# Mutating a minibinder against an HK97 gp10 family phage protein

The target is an HK97 gp10 family phage protein from Nocardioidaceae, and the sequence used may be a single domain of it. Its site combines several helices, an exposed β-strand and the N-terminal loop.

Target sequence: MRIRVIHSIDELVRDLNRIPVLASRDARDAVRHGAMTGNLIAKEHARGKSGRHGKHYPRSFTWDRPAQSLFGGAGWSADYGPLPGRRQGGMSFEEGSRNQPAHGDLEASRTPAIGVVAQDVRRAMDDWFWPGRG

The binder is a 92-residue miniprotein with four strands and a helix.

Starting sequence: GDDDDDDAGYDIVLLPPPPRPVRINGRTLLVQIIIWIIQNPRTGRILAFFNIYVLGDFDDFSEDDRDELDEAIRRIRRESRRRARRYIRRER

Structure prediction before any mutation:
Amino acid sequence: MRIRVIHSIDELVRDLNRIPVLASRDARDAVRHGAMTGNLIAKEHARGKSGRHGKHYPRSFTWDRPAQSLFGGAGWSADYGPLPGRRQGGMSFEEGSRNQPAHGDLEASRTPAIGVVAQDVRRAMDDWFWPGRG
Amino acid sequence: GDDDDDDAGYDIVLLPPPPRPVRINGRTLLVQIIIWIIQNPRTGRILAFFNIYVLGDFDDFSEDDRDELDEAIRRIRRESRRRARRYIRRER
Repeated sequence: MRIRVIHSIDELVRDLNRIPVLASRDARDAVRHGAMTGNLIAKEHARGKSGRHGKHYPRSFTWDRPAQSLFGGAGWSADYGPLPGRRQGGMSFEEGSRNQPAHGDLEASRTPAIGVVAQDVRRAMDDWFWPGRG
Repeated sequence: GDDDDDDAGYDIVLLPPPPRPVRINGRTLLVQIIIWIIQNPRTGRILAFFNIYVLGDFDDFSEDDRDELDEAIRRIRRESRRRARRYIRRER
């Protein structure tokens, strides 16, 4: 038995060529959903923590569309959280400073965000193995 | 600690479905997909990717091959986790 990593569809018979394509599409969609959900949770958490001093901070939260990963292999990444170019968009509220305790907004969003990605991928996997089965 | 303890707050989730037989051109191949998800706690960045492995020809598989198959799956899972940890070090 020889094990190898196959990233090229050409080494597989036609019916298997679709598995990597479907997995990549569904991973992209799952990452998008995770980033959107994580951002929503973190932004709402920031709204609860921000006072007069940080009144613009929650509005700095955004999420990015997925980008294809620079790692070898088929992968996707998306960022979410405070955007540095927006008013009060920085990490000082998350981490804390001399003038305020740490918010922990991104920290609060971690488990739900990764859970959404994992759940979406689990739901999609049946179609990868039996594409076109109907 | 060293690299074993140095996830630095990153979350790593491996989603390996069990290997599945896939019929191709009159042959049945045993295929394994491994997916892992990494999340950076400081930036919110989520990275997901997958690798596909062909473990062998299922028609040639006998009960005597089960221990080798289980060992191959364990090795693939360990390698996948090591790759995840290397990516974390590069992201730091």

Every structure and binding effect described here is computed, not measured. Each mutant is made from and compared with the parent, the best design so far. Residues belong to the binder unless marked as the target's.

## The fourth strand and its neighbours

The predicted binding change for Tyr53Asp is a decrease. The tyrosine, on strand 4, rests against target Val5, whereas aspartate finds no lasting partner and the binder shifts. A short, charged side chain is probably a poor match for this nonpolar spot.

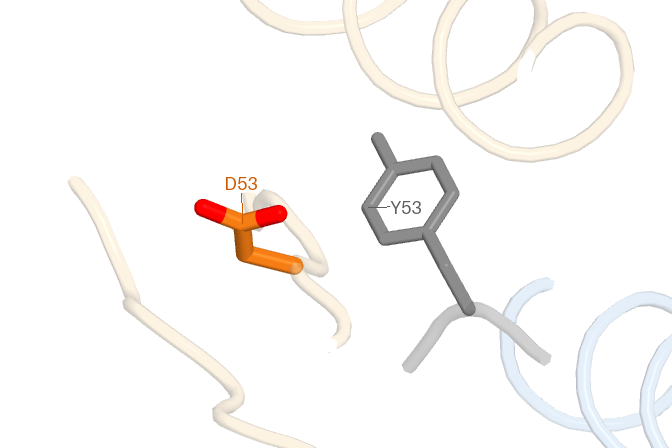
Tyr53Asp, with the old binder laid onto the new pose, the old side chain gray and the new one orange; target residues, blue in other close-ups, are too distant to be drawn. Only one of the repeated predictions is pictured each time, with dashes for its possible hydrogen bonds; some don't hold up in repeat predictions, and the text doesn't count them.

Mutant Ala48Ser behaves in the prediction as a severely compromised binder. Ala48 pairs its backbone with target Trp76, joining strand 4 to the target's strand. With serine, no reliable complex emerges, so contacts cannot be compared. One possible cause is burial of a hydroxyl without a partner.

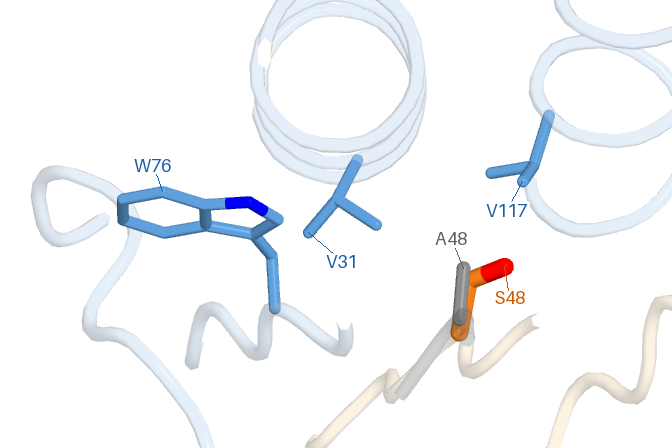
Ala48Ser beside target Val31, Trp76 and Val117.

Per the model, Val22Met with Ala48Ser probably impairs recognition severely. Val22, on strand 2, has no stable contact in the parent, and the mutant's placement is again uncertain. The serine alone has this effect, so little is learned about methionine.

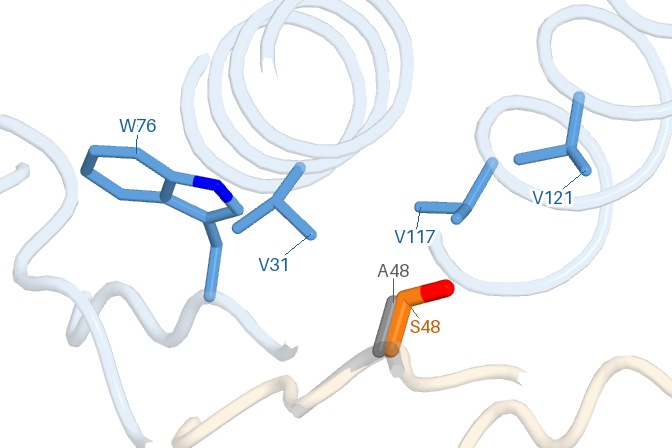
Ala48Ser in the double mutant, with target Val31, Trp76, Val117 and Val121.

For Leu47His, the computed change in binding is essentially none. Both side chains lie against target Ser77, which suggests that this contact does not require a hydrophobic residue. The parent keeps leucine.

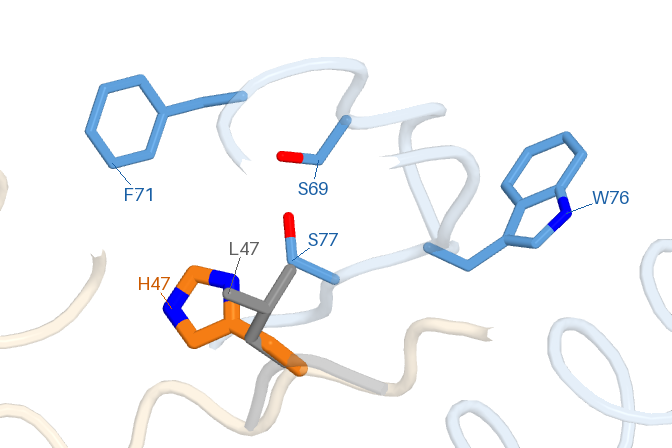
Leu47His near target Ser69, Phe71, Trp76 and Ser77.

Mutant Ala48Val is modelled as an improved binder and becomes the parent. Valine keeps the backbone bond to target Trp76 and reaches target Ala27 and Val31. Its two extra methyl groups appear to fill a nonpolar hollow, which would also explain the serine result. Elsewhere, Val22 meets target Ile19, and Gly44 gains a backbone bond to target Tyr80.

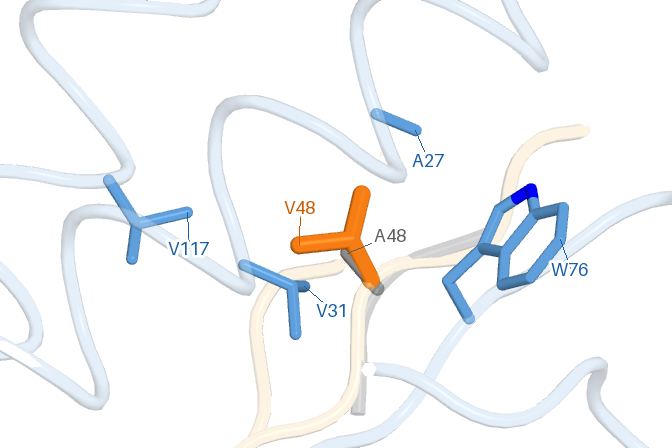
Ala48Val with target Ala27, Val31, Trp76 and Val117.

## The sheet against the target's helices

Val13Leu with Val22Ile probably impairs recognition, according to the model. Position 13, on strand 1, still touches target Ile114, and position 22 still touches target Ile19 and Phe129, while Ile24 leaves target Asp15. The extra bulk may fit less well, but the contacts give no clear explanation.

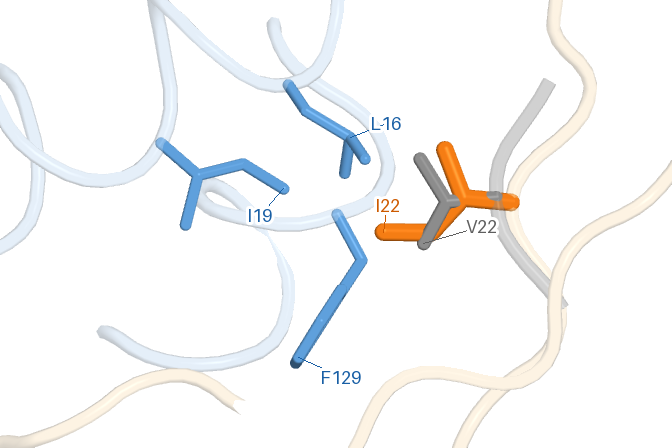
Val22Ile with target Leu16, Ile19 and Phe129.

Predicted binding decreases with Gly44Gln. On strand 4, glutamine lies against target Tyr80 and Leu106, but glycine's backbone bond to that tyrosine disappears. The binder moves, and Val22 loses target Ile19 and Phe129. The new packing apparently fails to repay these losses.

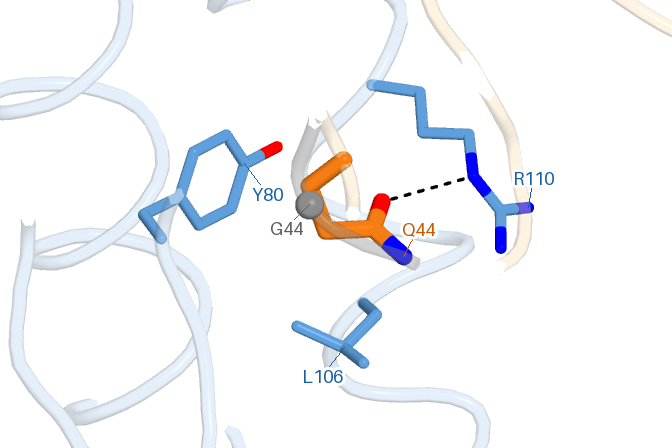
Gly44Gln with target Tyr80, Leu106 and Arg110.

The mutant combining Gln39Trp, Arg42Phe and Tyr87Arg is predicted to be a poorer binder. Tryptophan, on strand 3, keeps a hydrogen bond to target Tyr80 and adds target Leu106 and Ile114 as neighbours. Loop residue Phe42 only grazes target Met91, and helix position 87 gives up its aromatic contact with target Phe71. The pose changes, and no single mutation can be blamed.

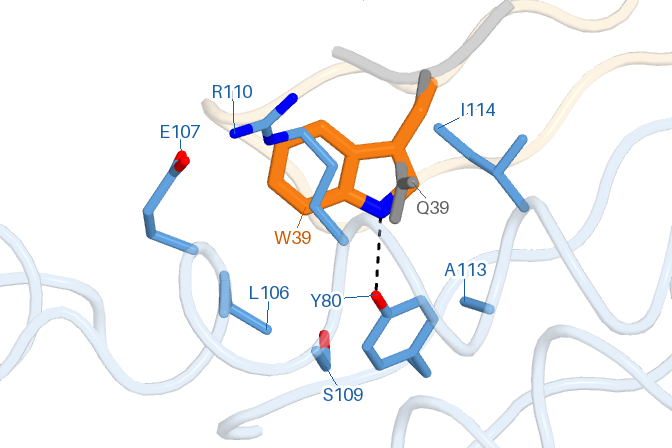
Gln39Trp among target residues including Tyr80, Leu106, Arg110 and Ile114.

Per the model, Ile12Met, Arg20Glu and Leu47Glu together probably weaken recognition greatly. Position 12 loses a marginal contact with target Ile114. Position 20, on strand 2, trades its salt bridge with target Asp126 for a hydrogen bond to target Trp130, and position 47 loses target Trp76. Repulsion between Glu20 and the target aspartate may contribute to the accompanying shift in pose.

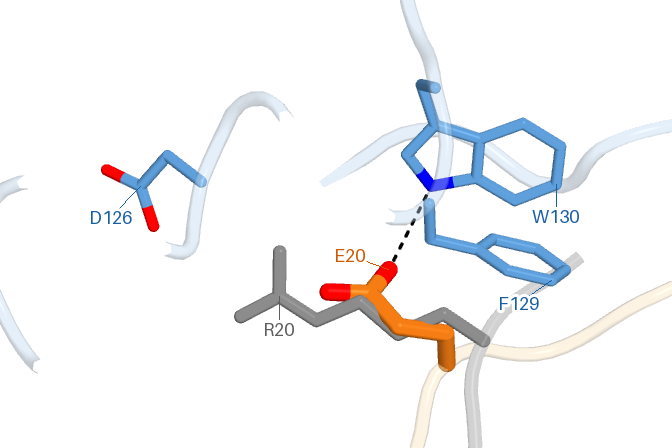
Arg20Glu with target Asp126, Phe129 and Trp130.

## The strand edge and the target's N-terminal loop

The predicted binding change for Gly44Gln, Leu47Thr and Glu79His together is an increase, and all three are carried forward. Gln44 again meets target Tyr80 and Leu106, now also hydrogen-bonding to target Arg110. Thr47 replaces leucine's packing with a hydrogen bond to target Ser77, a natural partner for its hydroxyl. On the helix, His79 reaches target His7, where glutamate had no stable contact. Since Gly44Gln alone was unfavourable, the gain seems to need one or both companions.

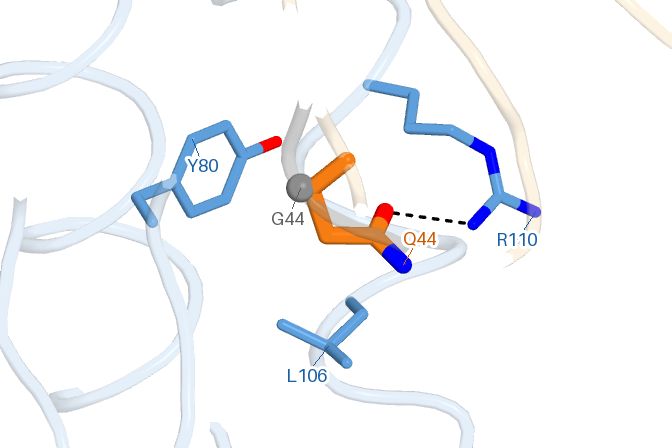
Gly44Gln in the triple mutant, with target Tyr80, Leu106 and Arg110.

The Asp11Phe and Phe49Tyr mutant is modelled as a much weaker binder. Phe11 settles against target Arg110, which aspartate only brushed in the parent, but position 49 loses target Phe71 and the binder is displaced. The added hydroxyl may disturb that pairing of rings, though neither mutation is tested alone.

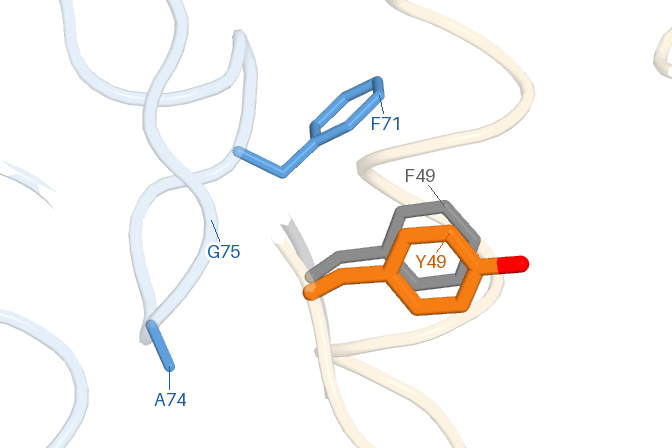
Phe49Tyr near target Phe71, Ala74 and Gly75.

The model suggests that Ile35Val, with the reversions Gln44Gly and His79Glu, impairs recognition. Valine, on strand 3, retains target Val121, Met125 and Trp128. Gly44 recovers its backbone bond but loses target Leu106 and Arg110, and Glu79 lets go of target His7. This fits a contribution from Gln44 or His79, although the smaller valine could also cost something.

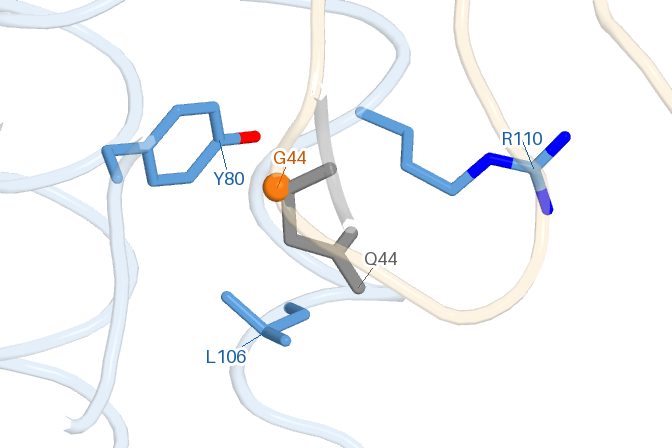
Gln44Gly with target Tyr80, Leu106 and Arg110.

Computed binding falls sharply for Gln39Glu with Leu55Asp. Glutamate preserves the hydrogen bond to target Tyr80, whereas position 55 on strand 4 loses its backbone pairing with target Arg4, and the binder repositions. The contacts point more toward Asp55, without isolating it.

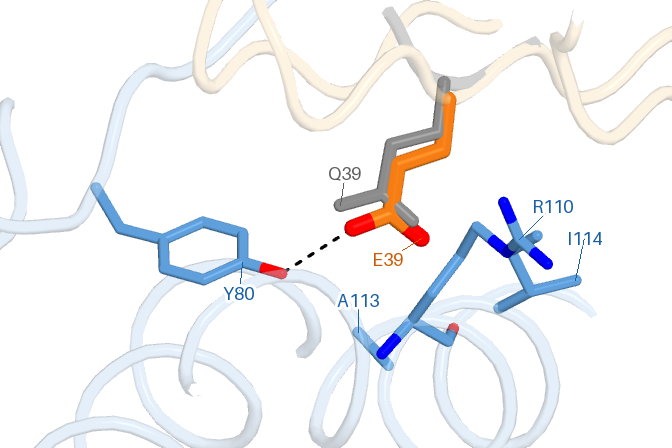
Gln39Glu with target Tyr80, Arg110, Ala113 and Ile114.

The mutant carrying Val31Thr, Arg45Glu and Phe50Val is expected to be a far poorer binder. Thr31 scarcely reaches target Phe129, against which valine rested. Glu45 forfeits the salt bridge with target Asp79. Val50 keeps target Ala23 and gains target Trp128, but loses target Ser24 and the backbone bond to target Ala74. Packing, charge pairing and strand pairing probably all suffer.

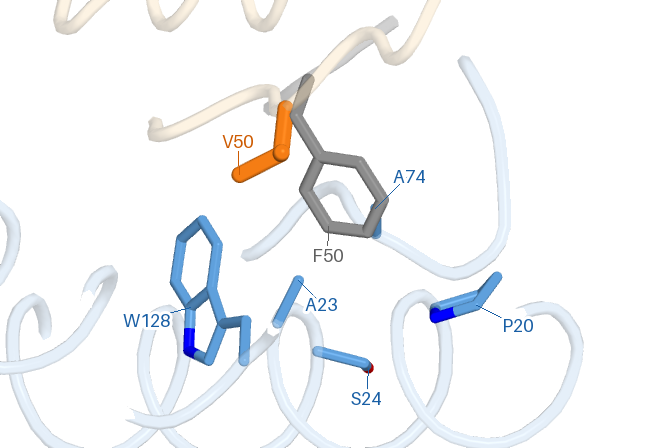
Phe50Val with target Pro20, Ala23, Ser24, Ala74 and Trp128.

Per the model, Val22Asn, Ile24Val and Val54Ile probably damage recognition badly. Position 22 leaves target Ile19 and Phe129, and position 24 leaves target Asp15 and Leu16, both moving to target Ile6. Position 54 loses its backbone bond with that isoleucine and meets target Leu16 instead. A polar or smaller side chain on strand 2 may hold this largely hydrophobic surface less well, allowing the rearrangement.

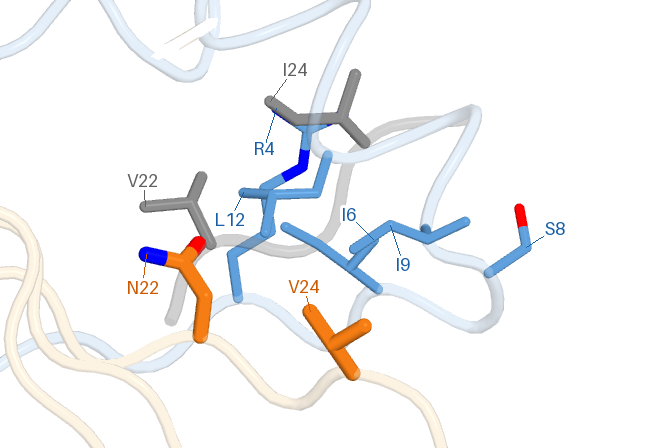
Ile24Val and Val22Asn, with the old binder laid onto the new pose, near target Arg4, Ile6, Ile9 and Leu12.

## The binder's loops and adjoining strands

The predicted effect of Pro41Gln is a decrease in binding. This loop residue keeps its backbone bond to target Arg110 and adds packing there, yet the binder shifts and Leu15 loses target Arg122. Proline's rigidity may help set the loop's shape.

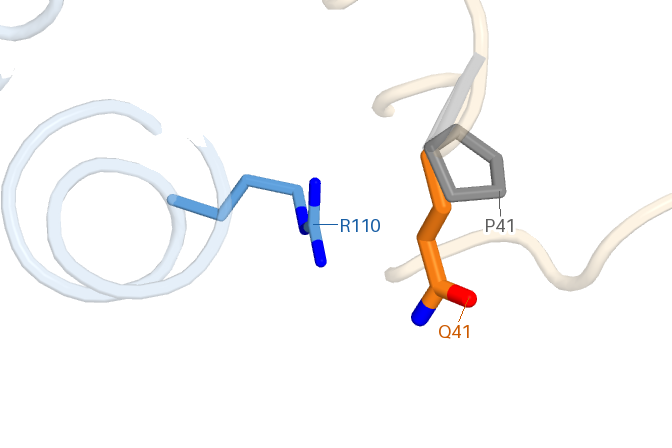
Pro41Gln beside target Arg110.

The Pro16Glu and Asn25Ser mutant behaves computationally as an improved binder and becomes the parent. Neither new loop residue holds a target contact; previously, Pro16 had none and Asn25 only skimmed target Asp15. Tyr87 gains target Leu70 elsewhere, but the local contacts do not explain the improvement.

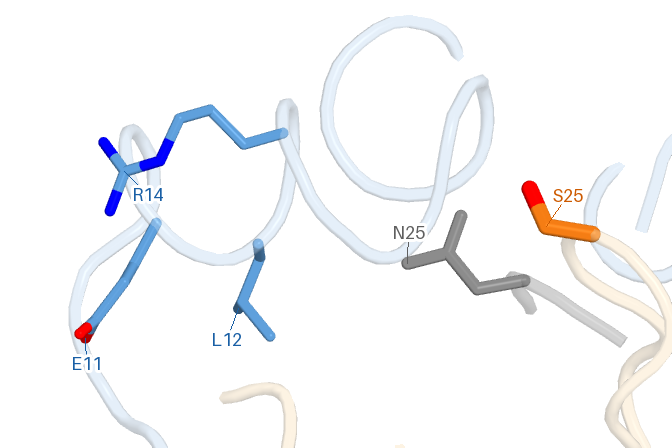
Asn25Ser near target Glu11, Leu12 and Arg14.

Arg45Glu with Ile46Met probably impairs recognition in the model. Methionine keeps isoleucine's backbone bond to target Ala78 and its packing with target Gly34, Tyr80, Ala113 and Val117, adding target Ala35. Glu45 again replaces the salt bridge to target Asp79 with a meeting of like charges, the likelier cause, though it is not tested alone.

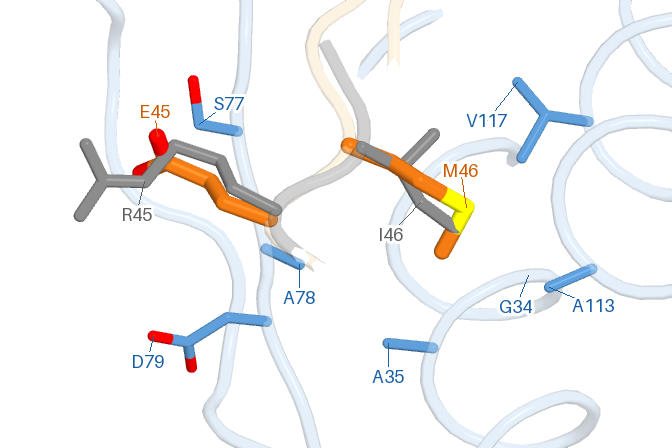
Ile46Met and Arg45Glu with target residues including Gly34, Ala35, Asp79 and Val117.

## The whole interface

The best design carries Pro16Glu, Asn25Ser, Gly44Gln, Leu47Thr, Ala48Val and Glu79His. It is predicted to bind far better than the starting design, with a confidently modelled interface.

Final sequence: GDDDDDDAGYDIVLLEPPPRPVRISGRTLLVQIIIWIIQNPRTQRITVFFNIYVLGDFDDFSEDDRDELDEAIRRIRRHSRRRARRYIRRER

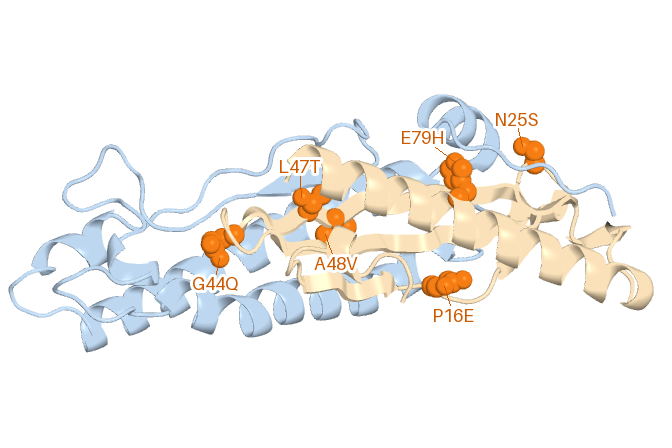
The final complex, with the target pale blue, the binder pale orange and side chains that differ from the start as orange spheres.

The predictions favor a binder that extends the target's strand, with positions 46, 48 and 50 pairing their backbones with target Ala78, Trp76 and Ala74. Their side chains are best kept hydrophobic: isoleucine, valine and phenylalanine, with Val48 the only gain traced to a single mutation. Val13, Leu15, Val22, Ile24, Ile33, Ile35 and Ile37 form a broad nonpolar face against the target's helices.

Around this core, the favored design has matched polar partners: Arg45 with target Asp79, Thr47 with target Ser77, Gln39 with target Tyr80, and Gln44 with target Arg110. Gln44 is favored only in the combination with Thr47 and His79. Tyr53, Val54 and His79 hold the target's N-terminal loop.

The predictions argue against serine at 48, aspartate at 53 and glutamine in place of Pro41. Less directly, combined mutants warn against acids at 20, 45 and 55, tyrosine at 49 and a smaller residue at 50. Extra local contacts are not enough if the sheet moves, since every mutant that settles into a shifted pose is predicted to bind less well.